# Antibody substitutions against a plant SCP2 domain-containing protein

The target is an SCP2 domain-containing protein from Embryophyta: MASTSTLKSAALLDQMKLHLASDAGKELSKKINFVYQFNISPKKIGIEEEIFTVDLKKGEVIKGACEGKPDATFSFKDEDFVKVATGKMNPQMAFMRGAMKIKGSLSAAQKFTPDIFPKPSKM

The starting antibody Fv, with its heavy chain (HC) and light chain (LC) each numbered sequentially: VH: QVQLVQSGAEVKKPGASVKVSCKASGYTFTTYLMHWVRQAPGQGLEWMGYIRPQRGRTKYNEKFRGKATMTSDTSASTAYMELSSLRSDDTAVYYCARALPRSRTFAYWGQGTTVTVSS VL: DIVMTQSPSTLSASVGDRVTITCKASQDIEDDLAWYQQKPGKAPKLLISDASTLQSGVPSRFSGSGSGTEFTLTISSLQPDDFATYFCQQNESTTWTFGQGTKLEIK

A model of the two together, with the target as the first chain:
Amino acid sequence: MASTSTLKSAALLDQMKLHLASDAGKELSKKINFVYQFNISPKKIGIEEEIFTVDLKKGEVIKGACEGKPDATFSFKDEDFVKVATGKMNPQMAFMRGAMKIKGSLSAAQKFTPDIFPKPSKM
Amino acid sequence: QVQLVQSGAEVKKPGASVKVSCKASGYTFTTYLMHWVRQAPGQGLEWMGYIRPQRGRTKYNEKFRGKATMTSDTSASTAYMELSSLRSDDTAVYYCARALPRSRTFAYWGQGTTVTVSS
Amino acid sequence: DIVMTQSPSTLSASVGDRVTITCKASQDIEDDLAWYQQKPGKAPKLLISDASTLQSGVPSRFSGSGSGTEFTLTISSLQPDDFATYFCQQNESTTWTFGQGTKLEIK
């Protein structure tokens, strides 16, 4: 993902992929059990988007649109995704400010929590 | 700009096969689904299936399972659809199409390839 | 499969008329509905996505409305360029199904 992307978010999605392959990540995937799409723009939502799929039913994180309808679709500017993924911005705050836009199942969207991302390294 | 350019019209006899190509440009070919849509003469539009070129993963409308085979060549940014065991009712215009990532609606279409099957 | 039914099948109208085309889904598809315009010998052109979102470059006389199972495409003041066939399409499921089409003819 990161090698074919201009976005900082791609590296974080690679880290999410590794996390979801762990025992803890597999348990989390089974608990959530939804399919998400991420539309991430370098500067402004809706413009020059790169698309990523986080399929927790199959345990996949790939660059590309969902093959079917995702349970929820999130749209971000690259820097805002990074802030949410690293804990610098609360997801609810991101939604209220328009930094994160949501389409689809609200209940599925609410299950997308920071625990899906790996914790920062200690140091 | 996104462009989808299809191969030219084909005239075939029943029992033959045909392979239609769709060359994509103006976007990253491997990260988008390529859809195929059929339109028989004087008829509406029918979705036939898609391919994800990145891994060659396909999904077919059940009506076209066994009739159509979708493939891609990522080095040439080209999708293909092969129709086998052609019959006269396979006569149609065949389109490739790419969806918008947000809405999953077909914003980009090839010009269409007319396949005529006659004895 | 989700069945999309359009009405009317053919519509005769004059330049300047307000025209409405209806599309009905066999089950709830939320706002996952698109409208296309197709002229003879040409590929379809996307007009509206998500039931009501007008595509870039599409004249503002086109509008879409509806949600759930019933949707409409409206042309507020018909122009000569608008005589064509119109299709709705659901994209709620992985089987992308189209309505049968509505042919808009000059009266």

None of these antibodies has been made or assayed, so every structure and outcome is a prediction.

## HC tyrosine 50 to threonine

Q: What happens when HC tyrosine 50, in CDR-H2, becomes threonine?

A: The mutant is far less likely to bind, by the model. Tyr50 lies against target Glu67 and hydrogen-bonds to it, whereas threonine yields no reliable complex. It keeps a hydroxyl but probably lacks the reach. The starting design remains the parent, the best so far.

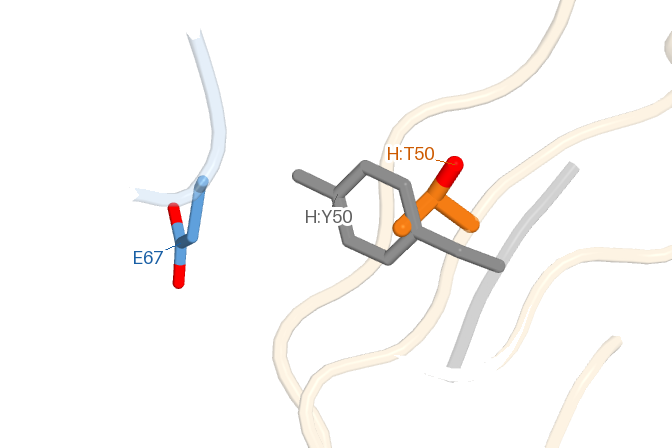
HC tyrosine 50 (gray, old) to threonine (orange, new), with target Glu67 (blue). Each close-up shows one of several predicted models, with close polar atoms joined by dashes; the description keeps to bonds found in a majority of the models.

## HC tyrosine 50 to arginine

Q: How does arginine fare at the same position?

A: It is predicted to be strongly deleterious, and the parent stays. Arginine could in principle pair with target Glu67, but the antibody can no longer be placed with confidence. Both results suggest that the aromatic ring matters here.

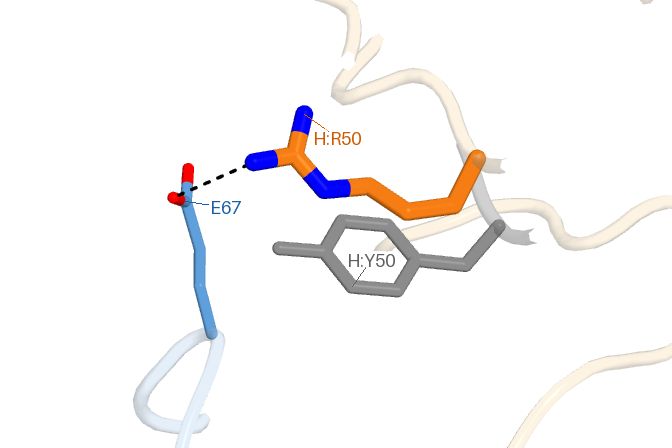
HC tyrosine 50 to arginine, beside target Glu67.

## HC arginine 104 to aspartate

Q: What follows from changing HC arginine 104, in CDR-H3, to aspartate?

A: By the model, binding becomes much less likely, so arginine stays. Arg104 rests against target Lys69, and although aspartate offers the lysine an opposite charge, no dependable pose emerges. LC Glu30, Asp32 and Glu92 already pair with that lysine, so another acid may crowd the site with negative charge.

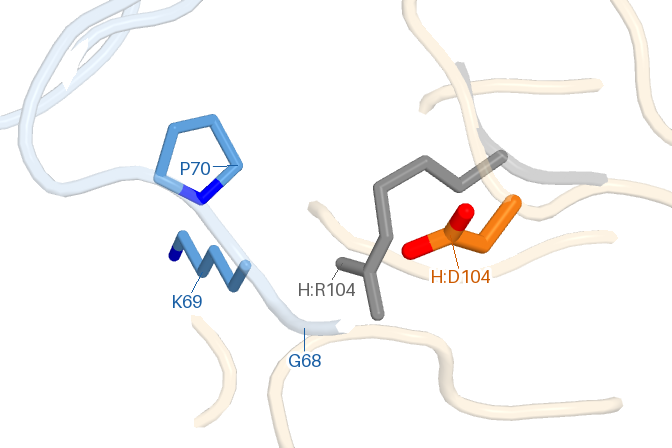
HC arginine 104 to aspartate, overlaid on the parent's pose, with target Gly68, Lys69 and Pro70.

## HC threonine 31 to serine

Q: What is the effect of HC threonine 31 to serine, in CDR-H1?

A: The substitution is predicted to be deleterious and is dropped. Thr31 packs against target Lys63, while the mutant's placement is uncertain. Serine lacks threonine's methyl group, which may supply packing or steady the loop.

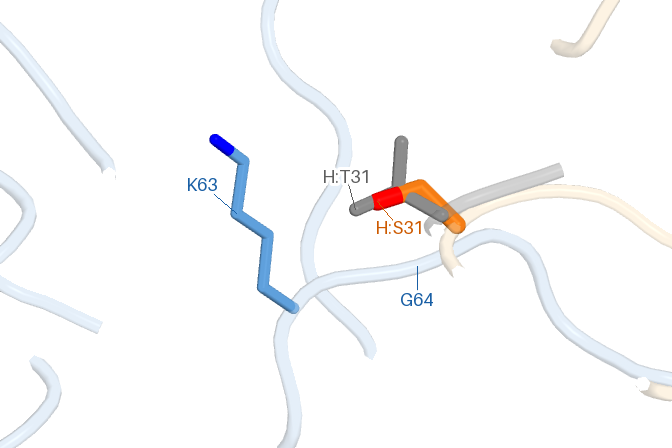
HC threonine 31 to serine, near target Lys63 and Gly64.

## LC tryptophan 96 to tyrosine

Q: What if LC tryptophan 96, in CDR-L3, becomes tyrosine?

A: This mutant is more likely to bind, by the model, and becomes the parent. Either ring only grazes target Glu67. Elsewhere, HC Arg55 now sits near the similarly charged target Lys17. These contacts do not explain the gain.

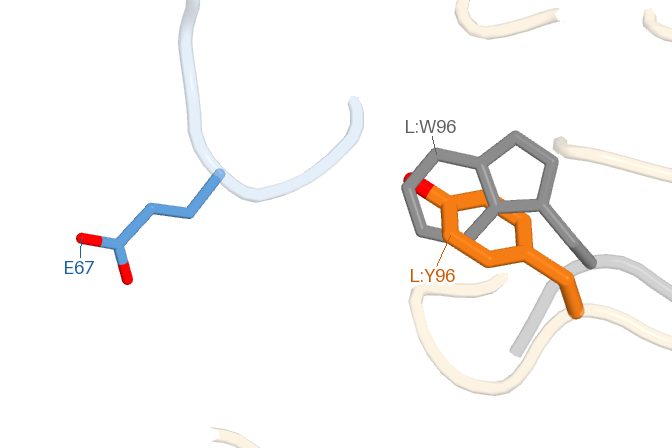
LC tryptophan 96 to tyrosine, with target Glu67.

## HC arginine 55 to tryptophan

Q: How does HC arginine 55 to tryptophan, in CDR-H2, compare with the parent?

A: It is predicted to be neutral and is not kept. Arg55 forms a salt bridge with target Glu60 but lies near target Lys17. Tryptophan instead leans on target Glu60 and Ile62, and HC Arg52 gains packing against target Glu67. New packing and less repulsion may roughly offset the lost salt bridge.

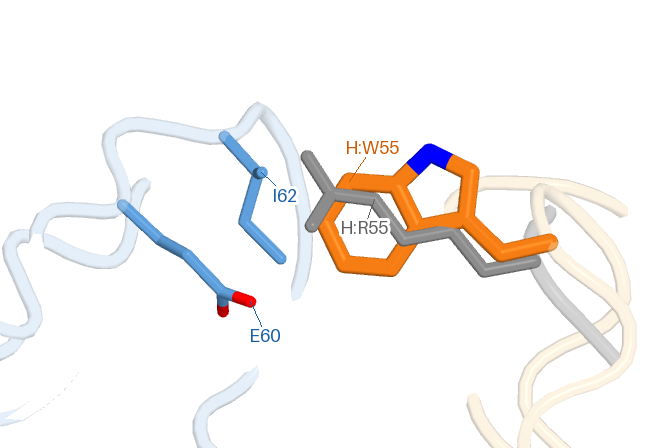
HC arginine 55 to tryptophan, with target Glu60 and Ile62.

## HC arginine 55 to serine

Q: And if HC arginine 55 becomes serine?

A: Serine is predicted to be beneficial and is carried forward. It makes no lasting target contact, giving up both the bridge to Glu60 and the proximity to Lys17, while HC Arg52 again settles against target Glu67. Tryptophan shares that packing and the loss of charge, so serine's advantage may lie in being small and polar.

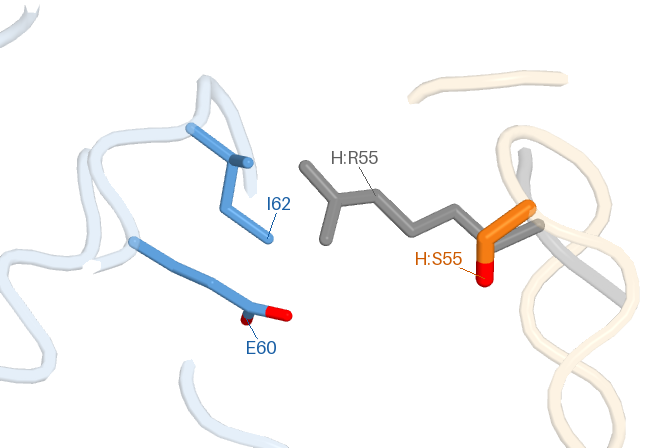
HC arginine 55 to serine, with target Glu60 and Ile62.

## LC threonine 95 to proline

Q: What does LC threonine 95 to proline do in CDR-L3?

A: By the model, it makes binding more likely, giving a new parent. Neither residue holds a contact with the target. However, the HC Thr31 backbone gains a hydrogen bond to the backbone of target Ala65, and HC Tyr50 gains one to that of target Glu67. Bonds from the HC Arg102 backbone to target Gln37 and from LC Tyr96 to the target Glu67 backbone are lost. Proline restricts the backbone, so it may act through loop shape.

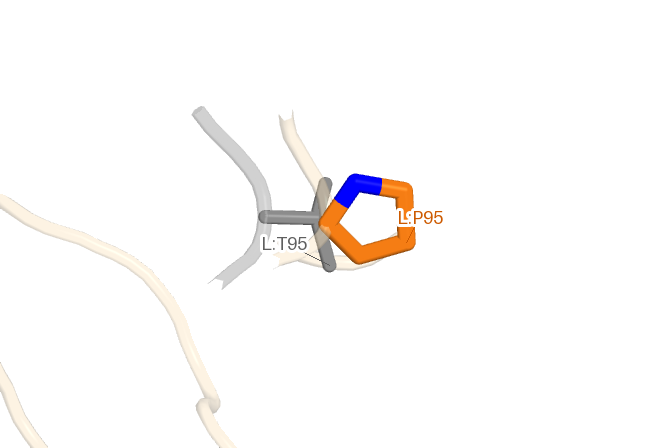
LC threonine 95 to proline, with no target residue near enough to show.

## HC threonine 105 to alanine

Q: What comes of changing HC threonine 105, in CDR-H3, to alanine?

A: The change is predicted to be beneficial and joins the parent. Position 105 has no stable target contact before or after, but its neighbours adjust. The HC Pro101 backbone gains a hydrogen bond to target Gln37, and HC Arg102 gains one to target Ser75. Meanwhile, HC Pro101 leaves target Ile51, and LC Asp31 loses its salt bridge to target Lys103. A smaller side chain may let the loop sit better against the target's strands.

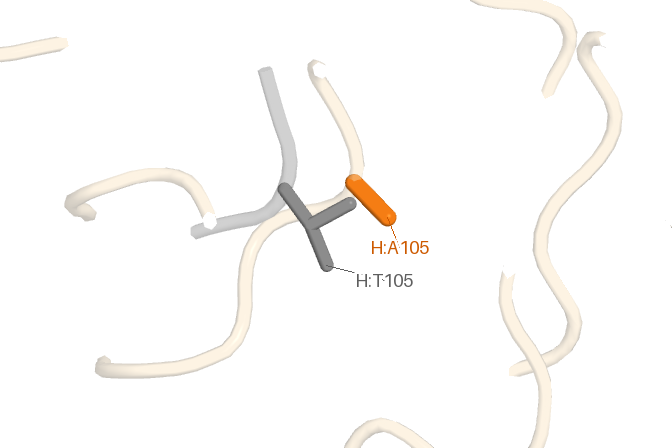
HC threonine 105 to alanine, with no target residue within drawing range.

## HC leucine 33 to methionine

Q: How does the design respond to HC leucine 33 to methionine, in CDR-H1?

A: It is far less likely to bind, by the model, so leucine stays. Both side chains touch target Glu67. The mutant adds a salt bridge from HC Lys59 to that glutamate and a hydrogen bond from HC Tyr32 to target Glu48. HC Tyr50 switches its bond from the backbone of target Glu67 to the side chain, HC Arg52 stops packing there, and HC Thr31 loses its backbone bond to target Ala65. The grip on the target's backbone may be worth more than the added contacts.

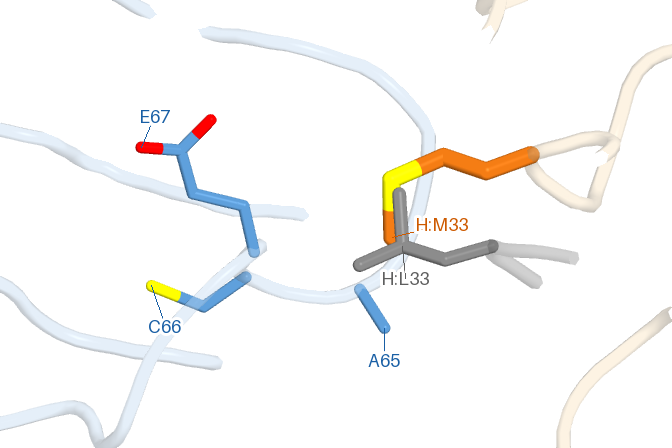
HC leucine 33 to methionine, with target Ala65, Cys66 and Glu67.

## HC proline 101 to threonine

Q: What happens when HC proline 101, in CDR-H3, becomes threonine?

A: The predicted effect is deleterious, and proline is retained. Its backbone hydrogen-bonds to target Gln37 and Asn39, whereas threonine lies against target Glu49 and Ile51. HC Arg102 also loses its packing against target Asn39. Proline probably holds the loop in the shape those bonds need.

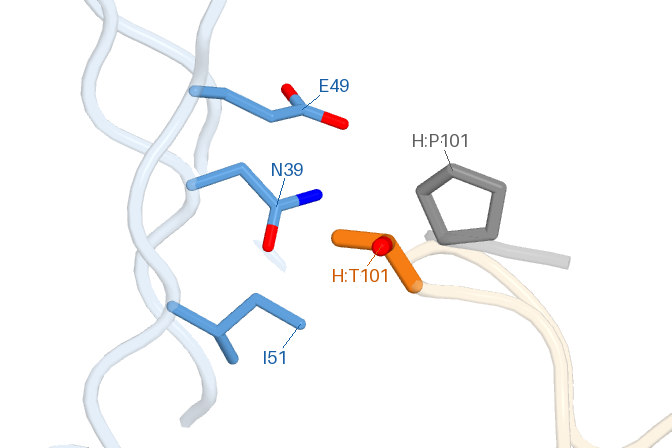
HC proline 101 to threonine, with target Asn39, Glu49 and Ile51.

## HC threonine 31 to tryptophan

Q: What is the result of HC threonine 31 to tryptophan?

A: This mutant is less likely to bind, by the model, and is set aside. In the current parent, Thr31 nestles against target Ile51. Tryptophan keeps the backbone bond to target Ala65 but reaches to target Thr4 and Lys63 instead, and HC Arg102 no longer packs against target Asn39. The large ring seems a poor replacement for threonine's compact fit.

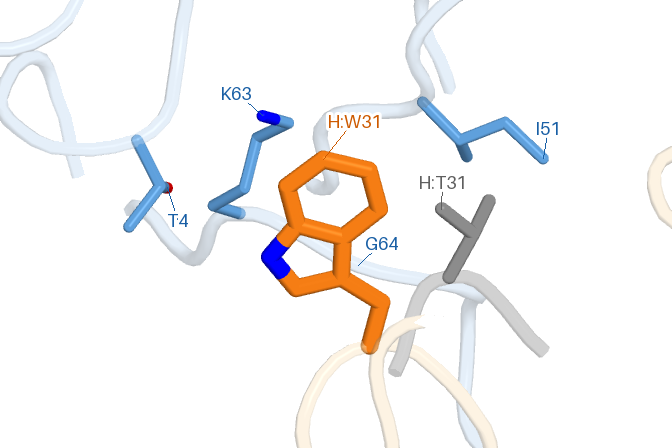
HC threonine 31 to tryptophan, with target Thr4, Ile51, Lys63 and Gly64.

## HC threonine 31 to tyrosine

Q: What about tyrosine at that position?

A: It is predicted to be strongly deleterious, so threonine remains. Tyrosine also keeps the backbone bond and gives up target Ile51, touching target Lys63 and hydrogen-bonding to target Thr4. HC Tyr50 gains a bond to target Glu67. Bulk may again be the problem, though the contacts do not explain the larger drop.

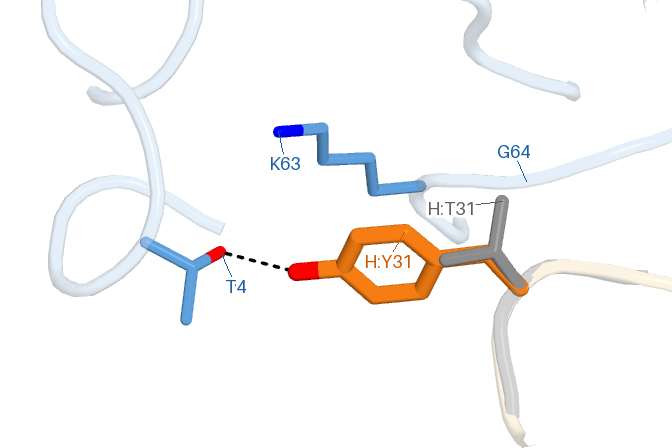
HC threonine 31 to tyrosine, the parent overlaid on the new pose, with target Thr4, Lys63 and Gly64.

## LC tyrosine 96 to lysine

Q: How does LC tyrosine 96 to lysine fare?

A: Binding is much less likely, by the model, and tyrosine is kept. Tyrosine brushes target Glu67 and Gly68, and lysine only Glu67, forming no salt bridge. The antibody shifts, losing hydrogen bonds from HC Tyr50, Pro101 and Arg102 to target Glu67, Gln37 and Ser75, respectively. An aromatic ring here may support the surrounding loops.

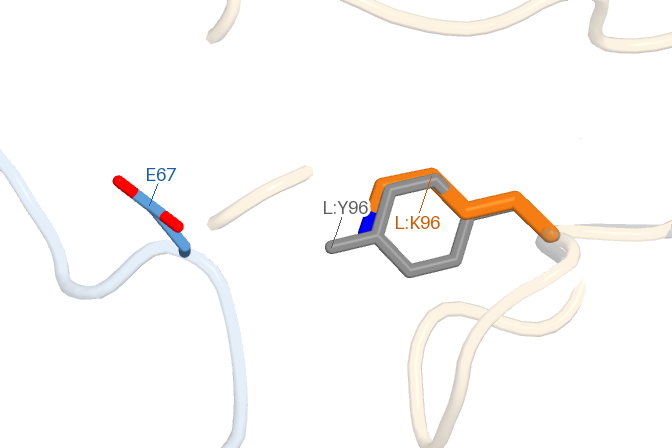
LC tyrosine 96 to lysine, the parent overlaid on the new pose, with target Glu67.

## HC arginine 52 to glutamate

Q: What if HC arginine 52, in CDR-H2, becomes glutamate?

A: The substitution is predicted to be highly deleterious, and the parent stands. Arg52 lies across target Ile62 and Glu67, forms a salt bridge with the latter and hydrogen-bonds to the backbone of target Ala65. Glutamate gives no trustworthy complex, probably because it cannot donate that bond and repels target Glu67.

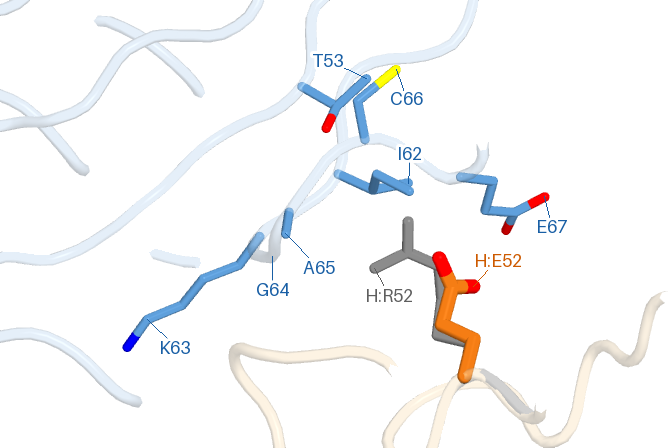
HC arginine 52 to glutamate, overlaid on the parent's pose, with target residues including Ile62, Ala65 and Glu67.

## The best design and what the target favors

The best design carries LC tryptophan 96 to tyrosine, HC arginine 55 to serine, LC threonine 95 to proline and HC threonine 105 to alanine. By the model, it is far more likely to bind than the start, and its interface is confidently predicted.

Its sequence: VH: QVQLVQSGAEVKKPGASVKVSCKASGYTFTTYLMHWVRQAPGQGLEWMGYIRPQSGRTKYNEKFRGKATMTSDTSASTAYMELSSLRSDDTAVYYCARALPRSRAFAYWGQGTTVTVSS VL: DIVMTQSPSTLSASVGDRVTITCKASQDIEDDLAWYQQKPGKAPKLLISDASTLQSGVPSRFSGSGSGTEFTLTISSLQPDDFATYFCQQNESTPYTFGQGTKLEIK

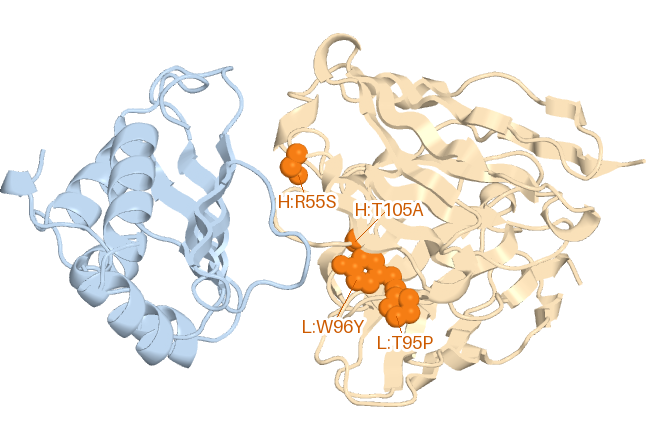
The final complex, with the target pale blue, the antibody pale orange and side chains that differ from the start as orange spheres.

The predictions favor surrounding target Glu67 with leucine at HC 33, tyrosine at HC 50 and arginine at HC 52. They also favor compact threonine at HC 31 and proline at HC 101, whose backbones bond to the target. Charge pairs, not varied here, extend the modelled interface: HC Arg57 with target Glu60 and Glu67, HC Arg102 with target Glu49, LC Asp50 with target Lys103, and LC Glu30, Asp32 and Glu92 with target Lys69.

Where direct contact is slight or absent, the predictions prefer small residues at HC 55 and 105, proline at LC 95 and tyrosine at LC 96. They disfavor large rings at HC 31, methionine at HC 33, acids at HC 52 or 104, and positive charges in place of the tyrosines at HC 50 and LC 96, even with a target glutamate nearby.